Client: The target is a DUF4488 domain-containing protein from Chitinophagaceae.

Target sequence: MKRLVIHGFLLLASVTYGYNAGAQKIKISAKNFEGMWQVSMQKNMLKGINGTNDKFTPPRNRDFKVFDANGNFMHFFYMNDRYVQLSRGKIKITSDSTYTEELDKHIGVPPSVKEGHVVFKFLDDDTFLMNWTLNGANGEEIYERVK

Starting minibinder: MKSMEERLDDMEKKFSGKDKFTDEELKEIFELLYEAVKYIDDNKDIENYSPPVLLAYNSIKKWAKEFKEEKKEFEDEFDKEYIQLKFDFLRSLL

Predicted complex (target, then binder):
């Protein structure tokens, strides 16, 4: 009886150790994004999708991104007394500075476009810079956590 | 004379309860979307909206133009929810 308990403990420890030994070296996870964020600064896209403006300015619209702890997200904006969903999906962290957006819906691309790419930099726990590319378009925003 | 917002509301009501659309229904929908885009281009200043908003607007504008010019084929991706999101988006710019 006691030997069976010891074998059970060692098997559990082996499984746990083996799993953790294969753990990723990426320090950023979806948890770092969890919560509600709003755009505080953006580059002006005066000439369409691939704007050339190098200056950050405050956005005219309120633009929000919400993440859960598993990286599910919704992106929406508020203007003219309306909330409008732009997109939703799930992020996959690919490095300490990159993630992909696996799109469920995005009104700015055909449904056949299934993913976008983000380069990010946290300036602190409550502020990050985003550079995104999607279907040949790009943009650059600073997000601040809504507290 | 109906406003653009009232015309969008009427179209939504007309297709209420439908999950799929025929090609003729889609043509009617995209013709209205094209007219809404022209109204916004002529009457609204959108240049300082965020890049994702401008992406969405320019994409809808391109699609409505391509469909009106018969350069675009119907695909299953034009479901009710996708069309509803486009209506909600354009209404927010009015």
């Amino acid at each position: 009886m006691k030997r069976l308990v010891i074998h059970g403990f060692l098997l559990l420890a082996s499984v746990t150790y083996g799993y953790n030994a294969g753990a990723q070296k990426i320090k950023i996870s979806a948890k770092n994004f969890e919560g509600m964020w709003q755009v505080s600064m953006q580059k002006n896209m005066l000439k369409g999708i691939n704007g050339t403006n190098d200056k950050f300015t405050p956005p005219r619209n309120r633009d929000f991104k919400v993440f859960d702890a598993n990286g599910n997200f919704m992106h929406f904006f508020y203007m003219n007394d309306r909330y409008v969903q732009l997109s939703r999906g799930k992020i996959k962290i690919t490095s300490d500075s990159t993630y992909t957006e696996e799109l469920d819906k995005h009104i700015g691309v055909p449904p056949s476009v299934k993913e976008g790419h983000v380069v990010f930099k946290f300036l602190d726990d409550d502020t990050f810079l985003m550079n995104w590319t999607l279907n040949g378009a790009n943009g650059e925003e600073i997000y601040e956590r809504v507290k | 004379m109906k406003s653009m917002e009232e015309r969008l509301d009427d179209m939504e009501k007309k297709f209420s309860g439908k999950d799929k659309f025929t090609d003729e229904e889609l043509k009617e929908i995209f013709e209205l979307l094209y007219e809404a885009v022209k109204y916004i281009d002529d009457n609204k200043d959108i240049e300082n909206y965020s890049p994702p908003v401008l992406l969405a607007y320019n994409s809808i504008k391109k699609w409505a133009k391509e469909f009106k010019e018969e350069k675009k084929e119907f695909e299953d991706e034009f479901d009710k929810e996708y069309i509803q999101l486009k209506f909600d988006f354009l209404r927010s710019l009015l």

Consultant: Every structure and binding effect here is a computational prediction, not an experimental measurement.

Client: Will F89A let the binder engage the target more strongly?

Consultant: No, about as strongly in the predictions, so the starting design remains the incumbent, our best so far. In binder helix 5, F89 rests against target F77, V84 and I107, whereas alanine only grazes target M79. The binder also shifts, losing backbone hydrogen bonds to target R60 while reaching target T57 and L46. That rearrangement may compensate for the missing ring.

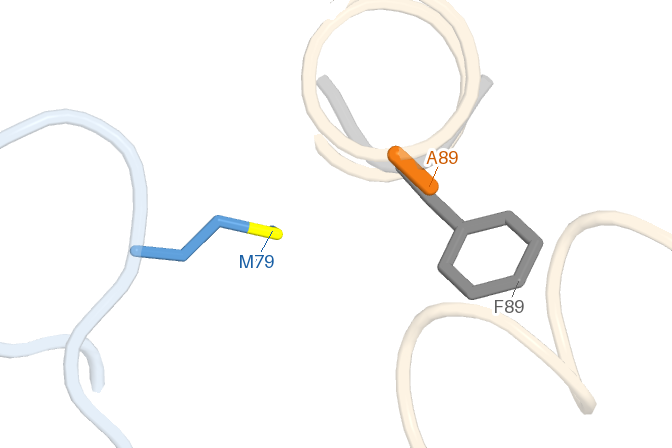
F89A near target M79, with the old binder overlaid on the new pose, the old side chain gray, the new one orange and target residues blue. Here and below, any dashes link polar atoms that lie close in one sampled model; the discussion ignores those that don't recur across predictions.

Client: Which better describes the candidate with Y49R, D79S and E81D: a stronger binder than the incumbent, or a weaker one?

Consultant: A weaker one, as modelled. Binder loop residue Y49 lies against target R60, N61 and M79, while arginine only brushes the first two. D79S loses a salt bridge to target K105, and E81D moves its own from target R88 to K105. Reduced packing and charge pairing could both matter, but the effects aren't separated.

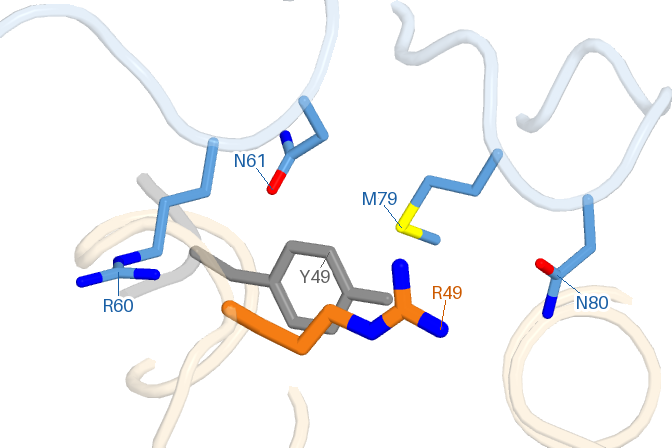
Y49R with target R60, N61, M79 and N80.

Client: Is binding enhanced by N48G?

Consultant: Yes, predicted binding is enhanced, and this becomes the incumbent. This loop position keeps its backbone hydrogen bond with the backbone of target R60. Binder E47 adds a backbone bond to that same arginine, and binder P51 meets target L46. Glycine's flexibility may let the loop settle more comfortably.

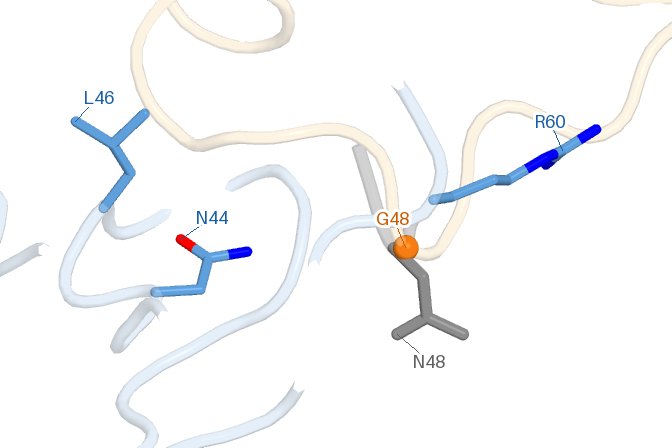
N48G with target N44, L46 and R60.

Client: Does F89N weaken or strengthen binding?

Consultant: It weakens predicted binding. The ring touches target F77, M79, V84 and I107, of which asparagine keeps only I107. Binder P52 also loses target W132. Since alanine is tolerated in the starting design, albeit in a shifted pose, the cost may come from placing a polar amide on a hydrophobic patch rather than from size alone.

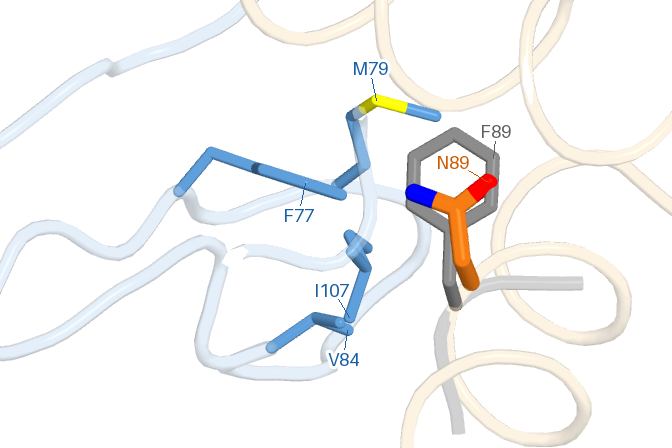
F89N with target F77, M79, V84 and I107.

Client: Will D76N let the binder engage more strongly?

Consultant: No, it is expected to bind about as strongly, and the incumbent stays. Binder loop residue D76 sits against target P111, which asparagine hardly reaches. Proline offers no charge to pair with, which may explain why the acid is dispensable.

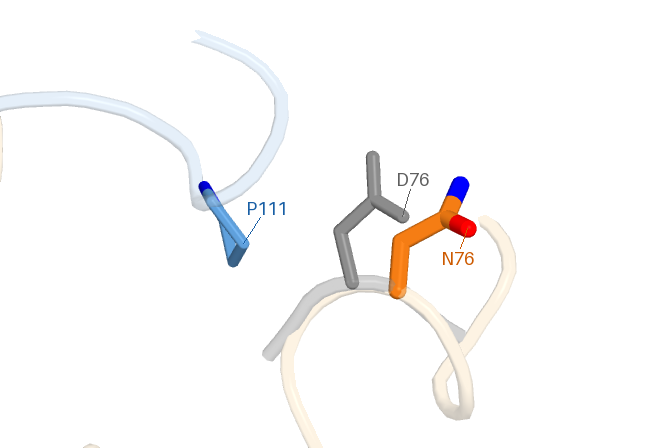
D76N beside target P111.

Client: Is the E47K candidate a stronger binder than the incumbent, or a weaker one?

Consultant: Neither; it is predicted to bind equivalently and isn't kept. Both residues hydrogen-bond to target R60 through the loop's backbone, so the contact survives even a charge reversal.

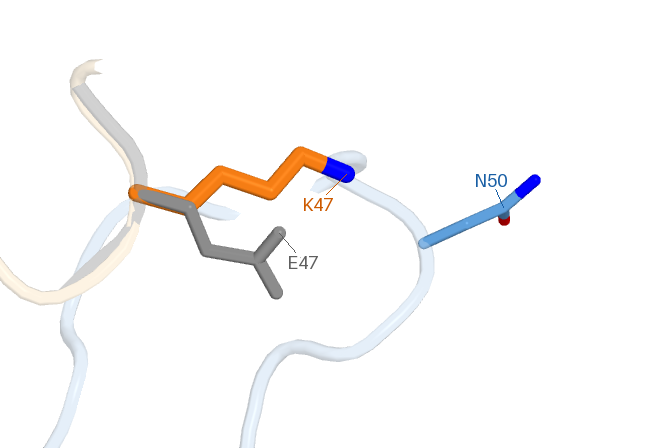
E47K with target N50.

Client: Is binding enhanced by combining E81K, Y82F and S92T?

Consultant: No, predicted binding is greatly diminished. All three sit in binder helix 5. E81K gives up a salt bridge to target R88 and contact with target K105, bringing a positive charge to a positive patch. Y82F removes the hydroxyl, losing a hydrogen bond to the backbone of target H106, along with packing against H106 and P111. S92T trades target M79 for F77 and V84. The first two look costly, though neither is tested alone.

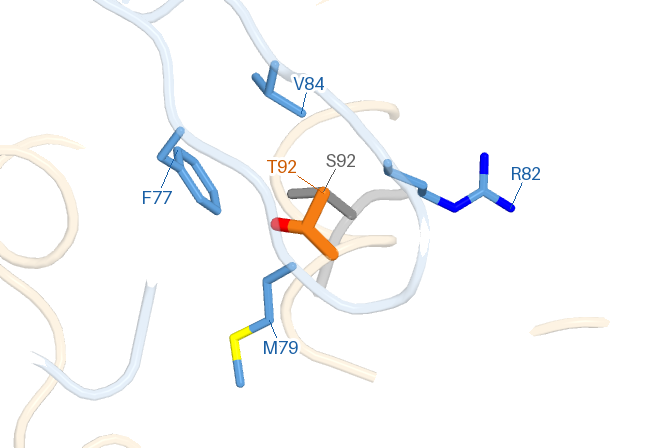
S92T with target F77, M79, R82 and V84.

Client: Does K86M weaken or strengthen binding?

Consultant: It strengthens modelled binding and joins N48G in the incumbent. Lysine and methionine alike only skim target I107 from helix 5, although binder Y82 now settles against that isoleucine. Removing a charge beside a hydrophobic surface may help, but the residue's own contacts don't explain the gain.

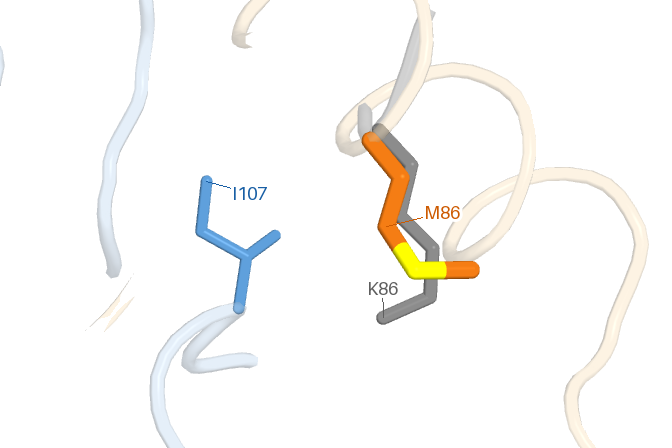
K86M near target I107.

Client: Will S92A let the binder hold the target more strongly?

Consultant: No, about as strongly by computation, so the incumbent stands. Alanine keeps this helix 5 position against target M79 and R82, though its backbone hydrogen bond to target N80 drops out. The serine hydroxyl appears unnecessary.

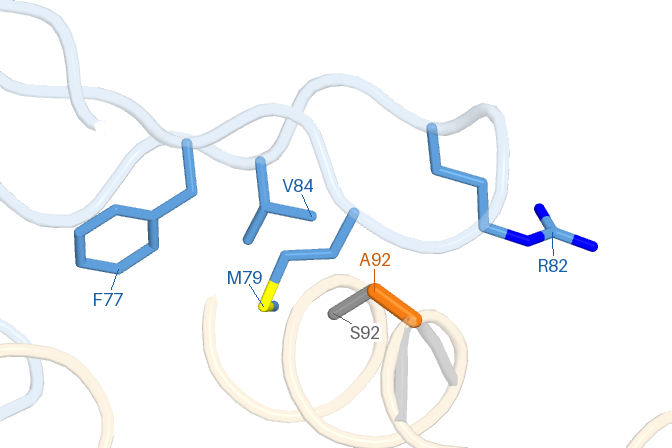
S92A with target F77, M79, R82 and V84.

Client: Which describes the V53T candidate, a stronger binder or a weaker one?

Consultant: Neither; its predicted binding is equivalent, and valine stays. In binder helix 3, the similarly shaped threonine preserves packing against target F77 and M79. It gains a hydrogen bond to target N61 while binder S50 loses one to the same residue, plausibly an even exchange.

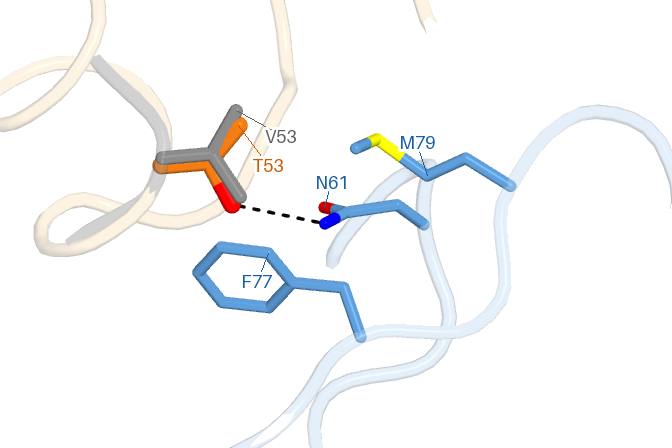
V53T with target N61, F77 and M79.

Client: Is binding enhanced by the replacement D45N?

Consultant: No, computed binding is essentially unaltered, and the incumbent holds. Either residue bonds to target R60 through the loop's backbone, which needs no side-chain charge. Elsewhere, binder D76 releases target P111 and S112, while binder E77 picks up the proline.

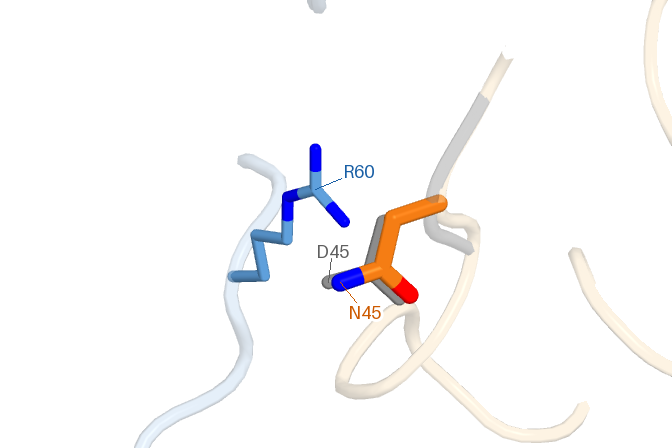
D45N beside target R60.

Client: Do P51D, L85M and S92A together weaken or strengthen binding?

Consultant: They strengthen it in the predictions, and all three enter the incumbent. In binder helix 3, P51 simply leans on target Q42, N44 and L46. Aspartate hydrogen-bonds to target N44 and the backbones of M45 and L46, and its own backbone bonds to target Q42, despite the like charge of target E141 nearby. Binder D45 also gains a salt bridge to target R60.

Binder M85 keeps leucine's target partners, Q85, K105 and I107, while binder A92 exchanges target M79 for F77. The new hydrogen bonds are a tempting explanation, especially as S92A alone changes little, but this candidate can't assign the credit.

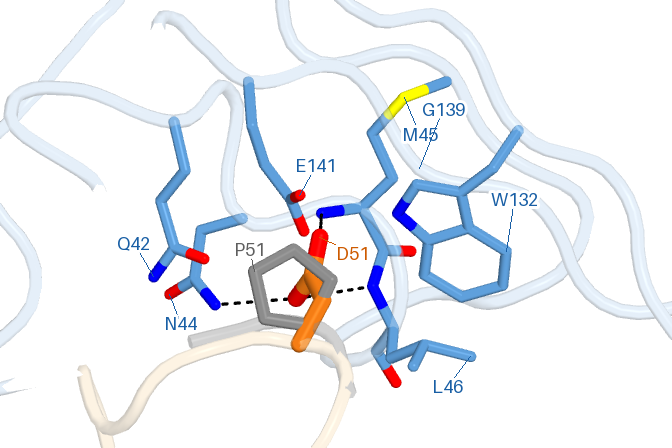
P51D with target Q42, N44, M45, L46, W132, G139 and E141.

Client: On this incumbent, will D45N let the binder engage more strongly?

Consultant: No, about as strongly, as modelled, so aspartate stays. This time the replacement removes a salt bridge to target R60, yet the backbone hydrogen bond persists. That charge pair apparently adds little.

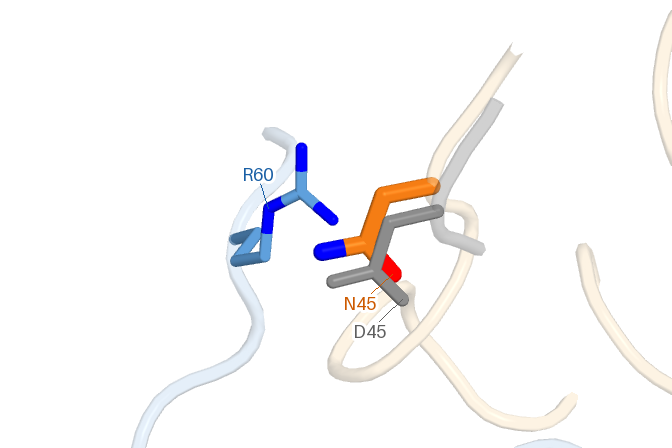
D45N and target R60.

Client: Is the E47R candidate stronger or weaker than the incumbent?

Consultant: Neither; it is expected to bind equivalently and isn't adopted. The backbone bond to target R60 holds again. The binder gains contacts with target I49 and N50, but loses its D45 salt bridge and its D51 hydrogen bonds to target N44 and L46. These changes may cancel.

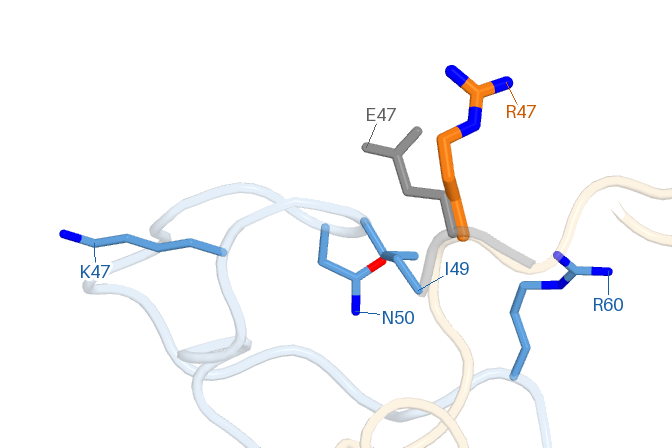
E47R with target K47, I49, N50 and R60.

Client: Is binding enhanced by D51S?

Consultant: No, it is essentially unaltered in the predictions, and D51 remains. Serine keeps the backbone bond to target Q42, adds a side-chain bond to it and still touches target M45. It gives up aspartate's other hydrogen bonds but avoids the like charge of target E141. This suggests that a small polar residue suffices, without aspartate's particular network.

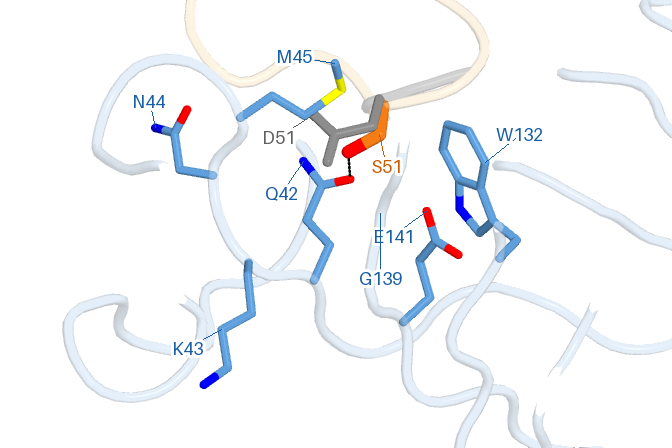
D51S with target Q42, K43, N44, M45, W132, G139 and E141.

Client: Does combining D45E, F89N and A92Y weaken or strengthen binding?

Consultant: It sharply weakens predicted binding. D45E keeps the backbone bond to target R60 but loses the salt bridge. F89N leaves target F77 and L86, touching V84 and I107. A92Y puts a bulky ring against target F77, M79 and V84, giving up target R82 and the backbone bond to N80. Binder D51 also loses its bonds to the backbones of target M45 and L46. F89N is unfavorable alone in an earlier incumbent, so it probably contributes, but the shares are unknown.

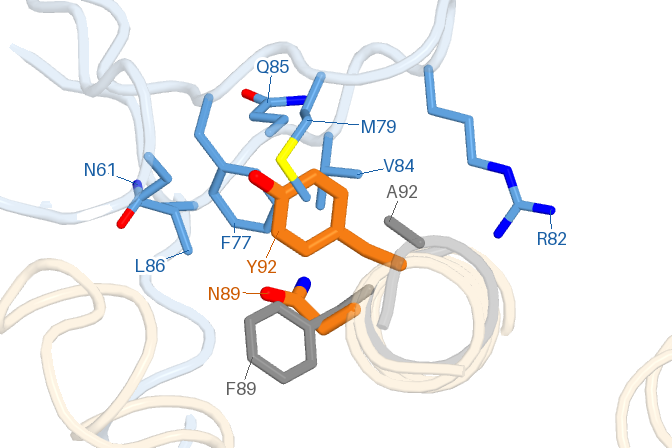
A92Y and F89N with target N61, F77, M79, R82, V84, Q85 and L86.

Client: Which design comes out best overall?

Consultant: The one carrying N48G, P51D, L85M, K86M and S92A. It is predicted to bind far better than the start, with a confidently modelled interface.

Final sequence: MKSMEERLDDMEKKFSGKDKFTDEELKEIFELLYEAVKYIDDNKDIEGYSDPVLLAYNSIKKWAKEFKEEKKEFEDEFDKEYIQMMFDFLRALL

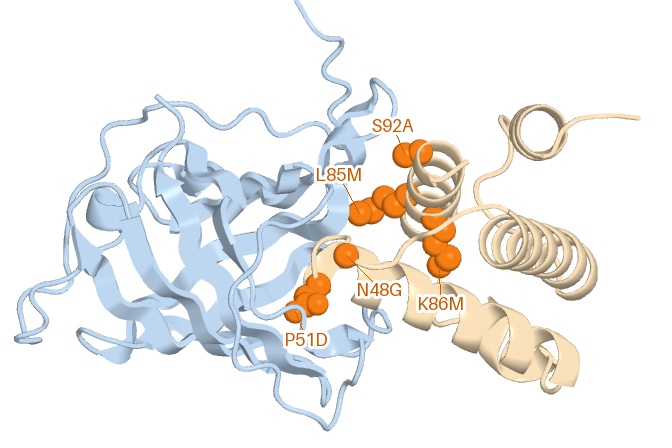
The final complex, with the target pale blue, the binder pale orange and side chains that differ from the start as orange spheres.

Client: What does this target want from a binder?

Consultant: The predictions favor a binder loop that grips target R60 through its backbone, with glycine at 48 and some side-chain freedom at 45 and 47. Alongside, binder Y49 supplies aromatic packing and S50 hydrogen-bonds to target N61 and D63. In helix 3, aspartate or serine suits position 51, and valine or threonine suits 53.

In helix 5 and the loop before it, the favored design pairs acids at 79 and 81 with target K105 and R88, and offers a tyrosine at 82 to the backbone of target H106, though these positions are only changed in groups. Methionine is preferred to lysine at 86. Binder M85 and F89 provide hydrophobic cover around target I107 and F77, and a small serine or alanine fits at 92.

The predictions argue against asparagine at 89, whether alone or combined with a bulky residue at 92, and against combinations that disturb the acids at 79 or 81 while replacing either tyrosine.